# Side-chain changes in a minibinder against regulator of nucleoside diphosphate kinase

The target, a bacterial regulator of nucleoside diphosphate kinase: MSRPQILLTVEDYNRLRALLTSRVAQYVSGSERLAELRTELQRARVVESGEVPADVVTMNSIITFRDLDTDELETYMLVYPGDADISKGRLSVLAPIGTAILGFRVGDEVRWGVPVGWRKLRIETLVYQPERGGTDVLAEADLYQSSI

The starting design, a 63-residue minibinder: SKIEELRRLTKKFNKEMEREVKNFIKRNAKDGKIDEELAEEVEILRKYYLTKNYPSLLKVARQ

The two are predicted to dock like this:
């Protein structure tokens, strides 16, 4: 199925374009998901922050997923690679799960293959979206981690 | 056992990561030297693999 058109702020559009031309992105570009992201970025719509729907996964969003096999919830922040830290729940957008979820909405289901099988997740809650939130995204993420 | 499976997966994933890091360095280092830019890119590549492989480890741990 074709992916809905991705809506991005100009800042994230430019950063994602630059990222996808980097040597690291080229090295891992054999991923089918990353190739799809490149294609979707070419047809992305650049919009103002206020025009991004509140249920859309954007860069620096905090998302709760439901694992559809175990019914467990997991919470992650989708970040640019330099901010990635799996011990703090910060997923690089270059990683398969990050590439797969950008631009999807609450209620969408995401599937992909992993070395030990595959995972099927539903985007359950968009805990934080920068376009609707504060200006210090990493400080906001730290406050969220402290409160749980 | 679950502990043995986690050990095997962690070892497998670390070997994958180090192999790919070595290959990336080989492709991009000048005269085998790692400058600051390449060192930063290597760290990004490690984070990519750690993020890529963590869900599989978590699934086994939660069985």
């Amino acid at each position: 199925m074709s992916r809905p058109q991705i809506l991005l702020t100009v800042e994230d559009y430019n950063r994602l374009r630059a990222l996808l031309t980097s040597r690291v992105a080229q090295y891992v570009s054999g991923s089918e998901r990353l190739a799809e992201l490149r294609t979707e970025l070419q047809r992305a719509r650049v919009v103002e922050s206020g025009e991004v729907p509140a249920d859309v996964v954007t860069m620096n969003s905090i998302i709760t997923f439901r694992d559809l096999d175990t019914d467990e919830l997991e919470t992650y922040m989708l970040v640019y690679p330099g901010d990635a830290d799996i011990s703090k729940g910060r997923l690089s957008v270059l990683a398969p799960i990050g590439t797969a979820i950008l631009g999807f909405r609450v209620g969408d289901e995401v599937r992909w293959g992993v070395p030990v099988g595959w995972r099927k997740l539903r985007i359950e809650t968009l805990v934080y979206q920068p376009e609707r939130g504060g200006t210090d995204v990493l400080a906001e993420a730290d406050l969220y981690q402290s409160s749980i | 056992s679950k502990i043995e499976e986690l050990r095997r997966l962690t070892k497998k994933f670390n070997k994958e990561m180090e192999r790919e890091v070595k290959n990336f360095i080989k492709r991009n280092a000048k005269d085998g030297k790692i400058d600051e830019e390449l060192a930063e890119e290597v760290e990004i590549l490690r984070k990519y693999y750690l993020t890529k492989n963590y869900p599989s480890l978590l699934k086994v741990a939660r069985q």

At one end of the site, the binder's first two helices meet a target helix bearing Arg23, Val24, Tyr27 and Val28. The binder's second helix continues past target Pro81, Ile86, Ala95 and Pro96 to the acidic strand residues Glu72 and Glu74.

All structures and outcomes here are predictions, not experimental measurements. Each step alters the reference, the best design so far, which is initially the starting design.

## Step 1: N28D/E41M/K52R

Binder Asn28 packs against target Arg23. Binder Glu41 forms a salt bridge with that arginine and touches target Val24, while binder Lys52 rests on target Pro96.

With N28D/E41M/K52R in place, the binder is predicted to fall far short of the reference. No reliable bound structure emerges. Methionine cannot form the salt bridge, a plausible cost, but the changes cannot be judged separately.

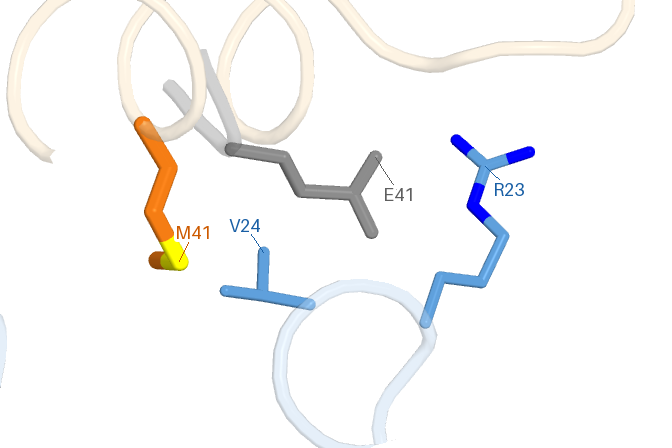
E41M, overlaid on the reference pose, is shown near target Arg23 and Val24, with the old side chain gray, the new one orange and target residues blue. Here and below, any dashes link polar atoms that lie close in one sampled model; only those that persist from model to model count as bonds in the text.

## Step 2: R27N/L38A/N53S

Binder Arg27 lies against target Tyr27, and binder Leu38 grazes target Arg23. Binder Asn53 has no persistent contact.

Predicted binding after R27N/L38A/N53S deteriorates sharply, and the binder's placement becomes uncertain. Asparagine may be too short to cover the tyrosine ring, and trimming Leu38 could loosen the binder's own packing.

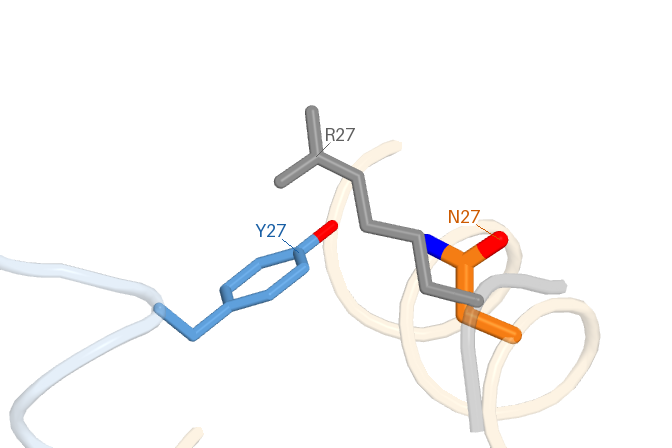
R27N is shown beside target Tyr27.

## Step 3: N28M/L45E/Y54G

In the binder, Asn28 touches target Arg23, Leu45 packs against target Val24 and Tyr27, and Tyr54 covers target Ile86.

For the N28M/L45E/Y54G variant, the computed result is a large loss relative to the reference, with no dependable pose. Glutamate would bring charge to a nonpolar patch, while glycine removes a ring and tends to destabilize helices. Either could contribute.

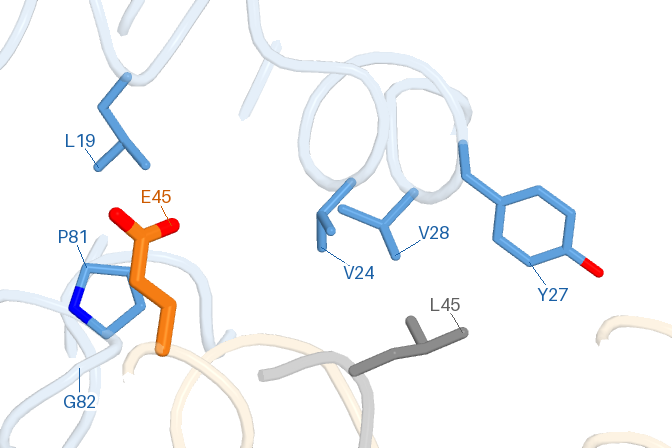
L45E, overlaid on the reference pose, is shown among target Val24, Tyr27, Val28 and Pro81.

## Step 4: E20R/F24L/Y54M

Binder Glu20 packs on target Tyr27 and hydrogen-bonds to it through both backbone and side chain. Binder Phe24 spans target Arg23, Val24 and Tyr27, and binder Tyr54 meets target Ile86.

The model estimates that E20R/F24L/Y54M greatly diminishes binding, and it cannot place the variant reliably. Reversing a charge and removing two aromatic rings probably spoils the fit, though no single cause can be identified.

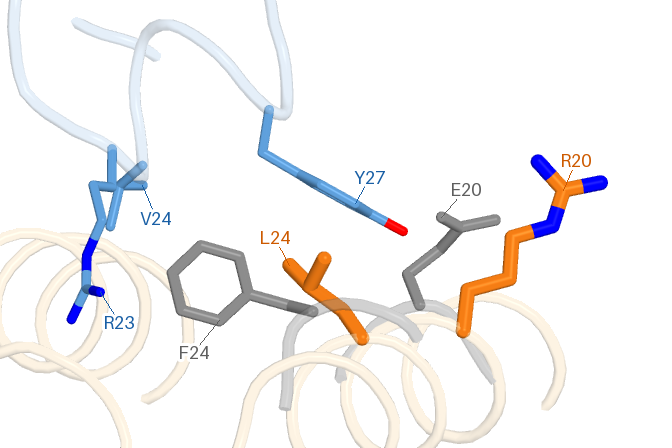
E20R and F24L, overlaid on the reference pose, are shown with target Arg23, Val24 and Tyr27.

## Step 5: E20N/N28D/L38A

Binder Glu20 hydrogen-bonds to target Tyr27. Binder Asn28 packs against target Arg23, which binder Leu38 only brushes.

With E20N/N28D/L38A, the binder is expected to underperform the reference by a wide margin. Its position is again unresolved. The shorter Asn20 may fail to reach the tyrosine, and any attraction between Asp28 and target Arg23 is apparently not enough to compensate.

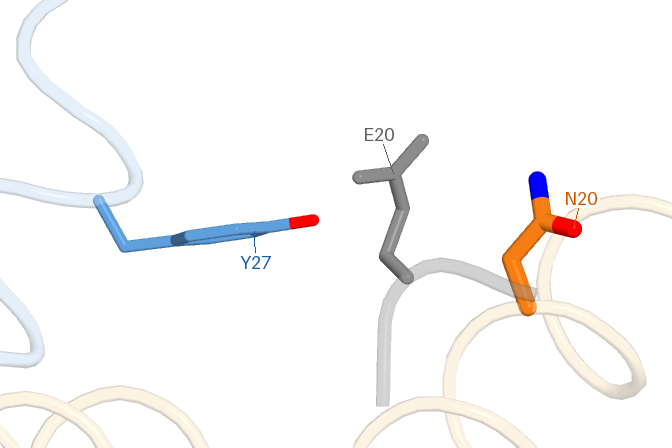
E20N, overlaid on the reference pose, is shown next to target Tyr27.

## Step 6: N28Y/P55F/L58K

Binder Asn28 sits against target Arg23. On the binder's second helix, Pro55 makes only glancing contact with target Arg119, as does Leu58 with target Glu74 and Tyr76.

Modelled binding after N28Y/P55F/L58K improves, and this variant becomes the reference. Tyr28 still packs on target Arg23. Phe55 reaches a hydrophobic cluster of target Tyr76, Ile86, Leu91, Ile97 and Trp112, and Lys58 forms a salt bridge with target Glu74. Binder Lys52 loses target Pro96.

Burying a ring and pairing opposite charges probably both help, and removing proline may also steady the helix. The gain belongs to the combination.

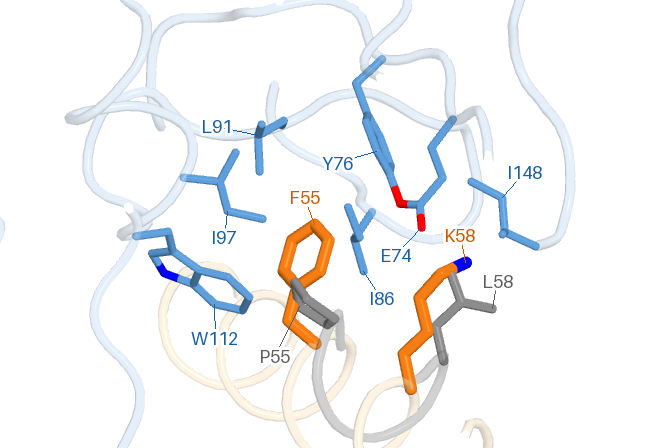
P55F and L58K are shown with target Glu74, Tyr76, Ile86, Leu91, Ile97 and Trp112.

## Step 7: E41W/L50R/Y54V

Binder Glu41 pairs with target Arg23 and touches Val24. Target Ile86 is covered by binder Tyr54 and grazed by binder Leu50.

For E41W/L50R/Y54V, the prediction is a heavy loss against the reference. Trp41 packs on target Ser22 and Val24, Val54 still touches target Ile86, and Arg50 finds no lasting partner. Binder Lys59 gains a hydrogen bond to the backbone of target Trp118, but this seemingly cannot offset the missing salt bridge and the smaller side chain at 54.

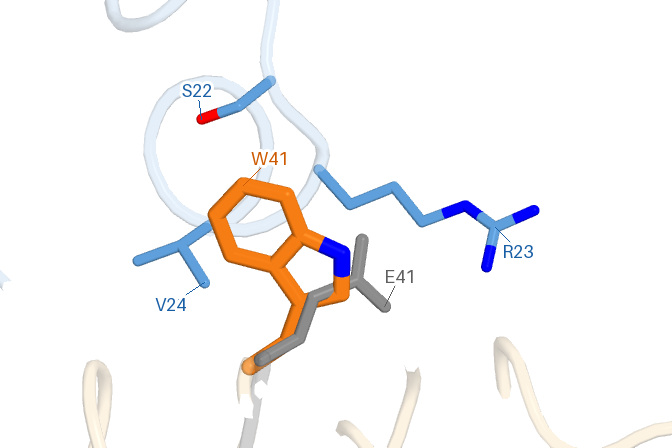
E41W is shown near target Ser22, Arg23 and Val24.

## Step 8: F24L/E37L/E41L

All three binder residues border target Arg23: Phe24 packs on it and on Val24 and Tyr27, Glu37 skims it, and Glu41 forms the salt bridge while touching Val24.

The model estimates that F24L/E37L/E41L severely weakens binding, and it yields no trustworthy complex. Stripping two acids and a ring from around the arginine likely leaves its charge poorly accommodated.

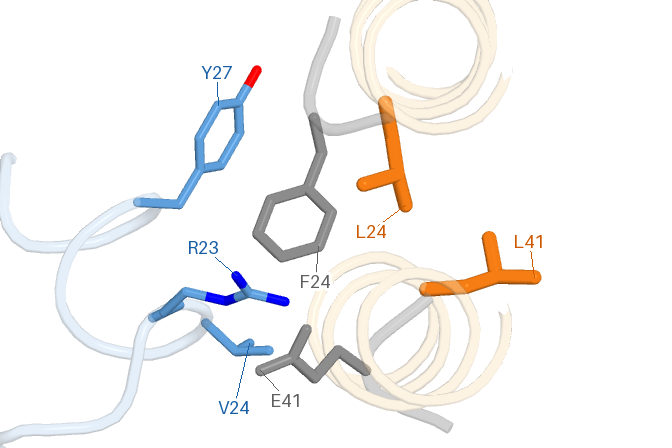
F24L and E41L, overlaid on the reference pose, are shown with target Arg23, Val24 and Tyr27.

## Step 9: E20Q/L45R

Both binder positions face target Tyr27, Glu20 through hydrogen bonds and Leu45 through packing.

With E20Q/L45R, the binder is predicted to perform far below the reference. Gln20 makes no stable contact, while Arg45 hydrogen-bonds to the backbone of target Tyr27. Binder Arg62 picks up target Thr70, but binder Phe24 loses target Arg23 and Val24, and binder Thr51 loses target Ala95. These scattered losses suggest that the binder shifts, perhaps to accommodate the long, charged Arg45.

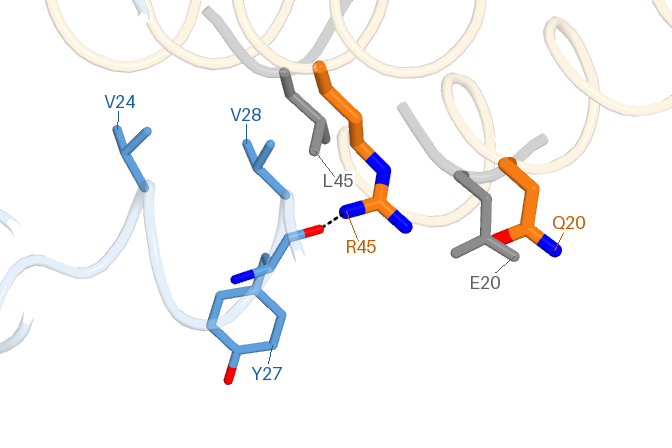
L45R and E20Q are shown with target Val24, Tyr27 and Val28.

## Step 10: E20V/Y28D/E41I

Binder Glu20 hydrogen-bonds to target Tyr27. Binder Tyr28 and Glu41 flank target Arg23, with Glu41 supplying the salt bridge and touching Val24.

Computed binding after E20V/Y28D/E41I deteriorates greatly, leaving no well-defined pose. Valine and isoleucine side chains cannot make polar bonds, and an aspartate at 28 appears unable to stand in for the acid removed from 41.

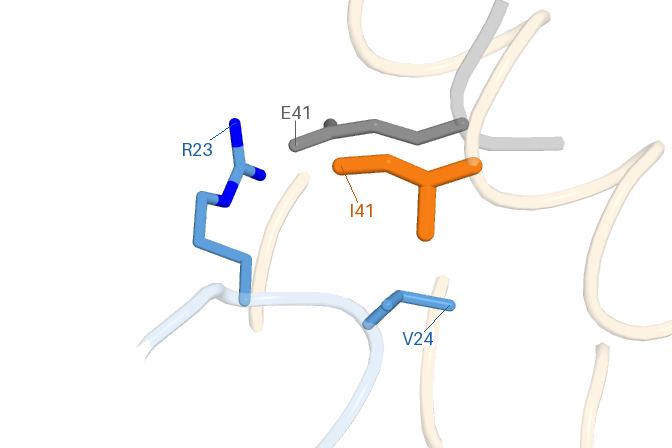
E41I is shown beside target Arg23 and Val24.

## Step 11: E41V/R62Y

Binder Glu41 pairs with target Arg23 and touches Val24. Binder Arg62 forms salt bridges with target Asp67, Glu72 and Glu74, though it lies near the like-charged target Arg119.

For E41V/R62Y, the modelled result is a large loss relative to the reference. Val41 hardly reaches target Val24, while Tyr62 packs on target Thr70 and Glu72 and hydrogen-bonds to the latter. Binder Tyr28 and Leu45 gain target Tyr27 and Val28, respectively, but binder Glu20 loses its hydrogen bonds and binder Phe24 leaves target Arg23. Removing charge pairs at both ends plausibly unseats the binder.

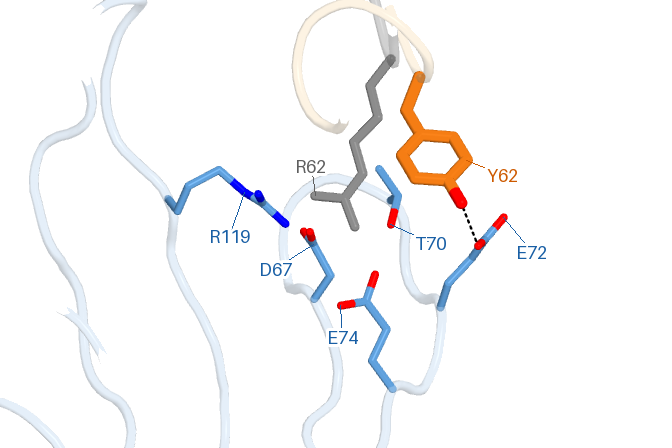
R62Y is shown among target Asp67, Thr70, Glu72, Glu74 and Arg119.

## Step 12: L38M/F55M

Binder Leu38 brushes target Arg23, and binder Phe55 occupies the target's hydrophobic cluster.

The model estimates that L38M/F55M diminishes binding. Met38 is as peripheral as the leucine was. Met55 keeps target Tyr76 and Ile97 but loses Ile86, Leu91 and Trp112, and binder Ile44 slips off target Val24. The likeliest explanation is that a slim, flexible chain fills the cluster less well than a broad ring.

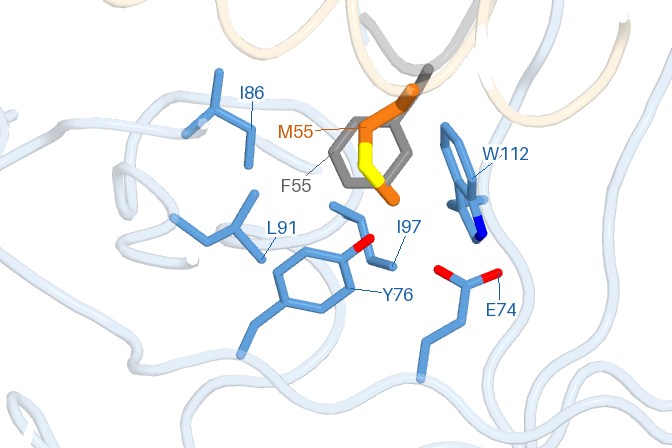
F55M is shown with target Tyr76, Ile86, Leu91, Ile97 and Trp112.

## Step 13: E20R/E41L

Binder Glu20 hydrogen-bonds to target Tyr27, and binder Glu41 combines packing on target Arg23 and Val24 with its salt bridge.

With E20R/E41L, the binder is expected to trail the reference badly. Arg20 retains only the backbone hydrogen bond, and Leu41 preserves the packing without the charge pair. Since much of the contact survives, the result suggests that the polar interactions of one or both glutamates matter.

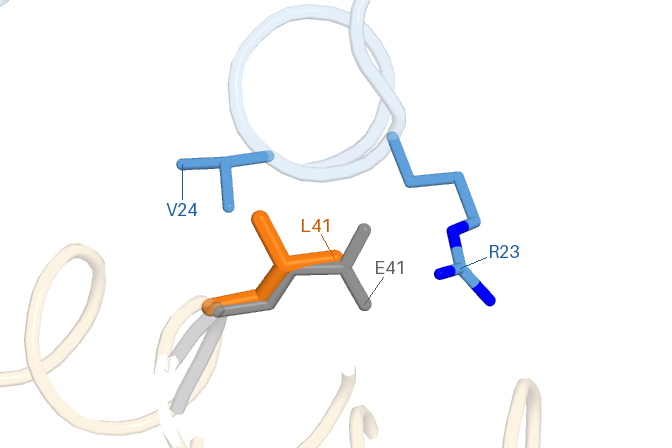
E41L is shown next to target Arg23 and Val24.

## Step 14: F24W/K58H

Binder Phe24 packs against target Arg23, Val24 and Tyr27, and binder Lys58 pairs with target Glu74.

Predicted binding after F24W/K58H deteriorates. Trp24 keeps the same partners, but His58, shorter and mostly uncharged, makes no consistent contact. Binder Tyr48 gains a hydrogen bond to the backbone of target Val28, while binder Glu20 loses its backbone bond and binder Thr51 loses target Ala95. The broken salt bridge, a shift caused by the larger ring, or both may be responsible.

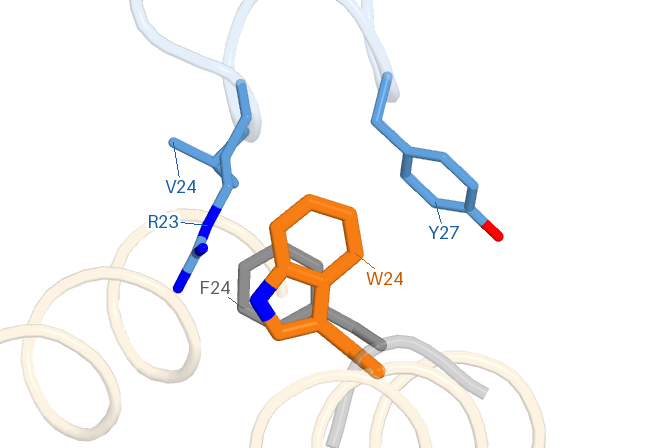
F24W is shown against target Arg23, Val24 and Tyr27.

## Step 15: I44L/T51I/K52R

Binder Ile44 packs on target Val24 and Pro81, and binder Thr51 on target Ile86 and Ala95. Binder Lys52 has no regular partner in this reference.

For I44L/T51I/K52R, the computed result is a gain, making this variant the reference. Leu44 keeps the same contacts, Ile51 adds target Leu91 and Ser92, and Arg52 lies against target Pro96 and Pro115. Binder Phe13 and Ser56 now touch target Pro115 and Val114, respectively. Binder Phe55 loses target Ile86 but gains a backbone hydrogen bond to target Arg119.

Isoleucine probably suits this largely nonpolar surface better than threonine, and arginine offers a broad face to the prolines. K52R also appears in the loss at step 1, so it is no guarantee of improvement.

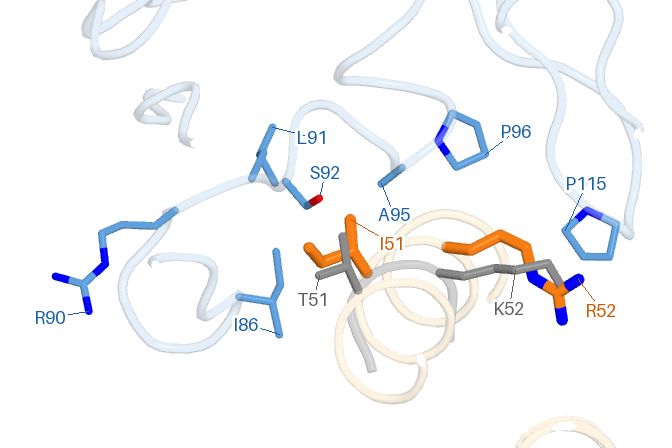
T51I and K52R are shown with target Ile86, Leu91, Ser92, Ala95, Pro96 and Pro115.

## Step 16: L44D/S56A

Binder Leu44 packs on target Val24 and Pro81, and binder Ser56 touches target Val114.

The model estimates that L44D/S56A boosts binding, and both changes are kept. Asp44 retains the leucine's partners, Ala56 contacts target Val114 and Pro115, and binder Leu45 regains target Val24. Alanine favors helices and plausibly suits these nonpolar neighbors. The contacts do not explain why aspartate is accepted at 44.

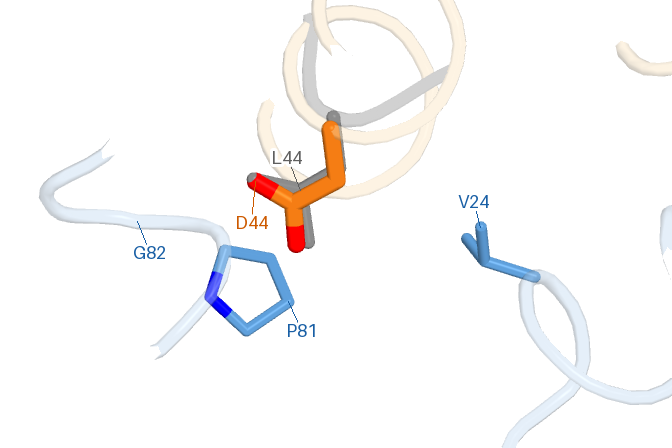
L44D is shown near target Val24, Pro81 and Gly82.

## The resulting design

The best design overall: SKIEELRRLTKKFNKEMEREVKNFIKRYAKDGKIDEELAEEVEDLRKYYLIRNYFALKKVARQ

It carries N28Y/I44D/T51I/K52R/P55F/S56A/L58K and is predicted to bind far better than the starting design, with a confidently modelled interface.

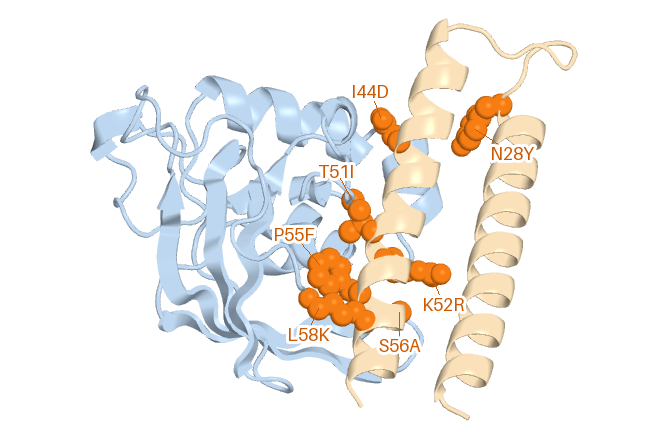
The whole complex shows the target in pale blue and the binder in pale orange, with side chains that differ from the start as orange spheres.

## What this target wants from a binder

At the target helix, the predictions favor glutamate at binder position 20 for Tyr27 and at 41 for Arg23, supported by packing from Phe24, Arg27, Tyr28 and Leu45. Every variant replacing either glutamate fares far worse, although each carries other changes too.

Along the binder's second helix, they favor phenylalanine at 55 in the hydrophobic cluster, isoleucine at 51, tyrosine at 54, and Arg52 and Ala56 near target Pro115. Binder Lys47 and Tyr48, never varied, also grip this middle region. Positive side chains at 58 and 62 complement target Glu74 and Glu72, while position 44 accepts either leucine or aspartate.

The predictions argue against trading salt bridges for nonpolar contact, placing charge at binder position 45, or shrinking the aromatic side chains at 24, 54 and 55.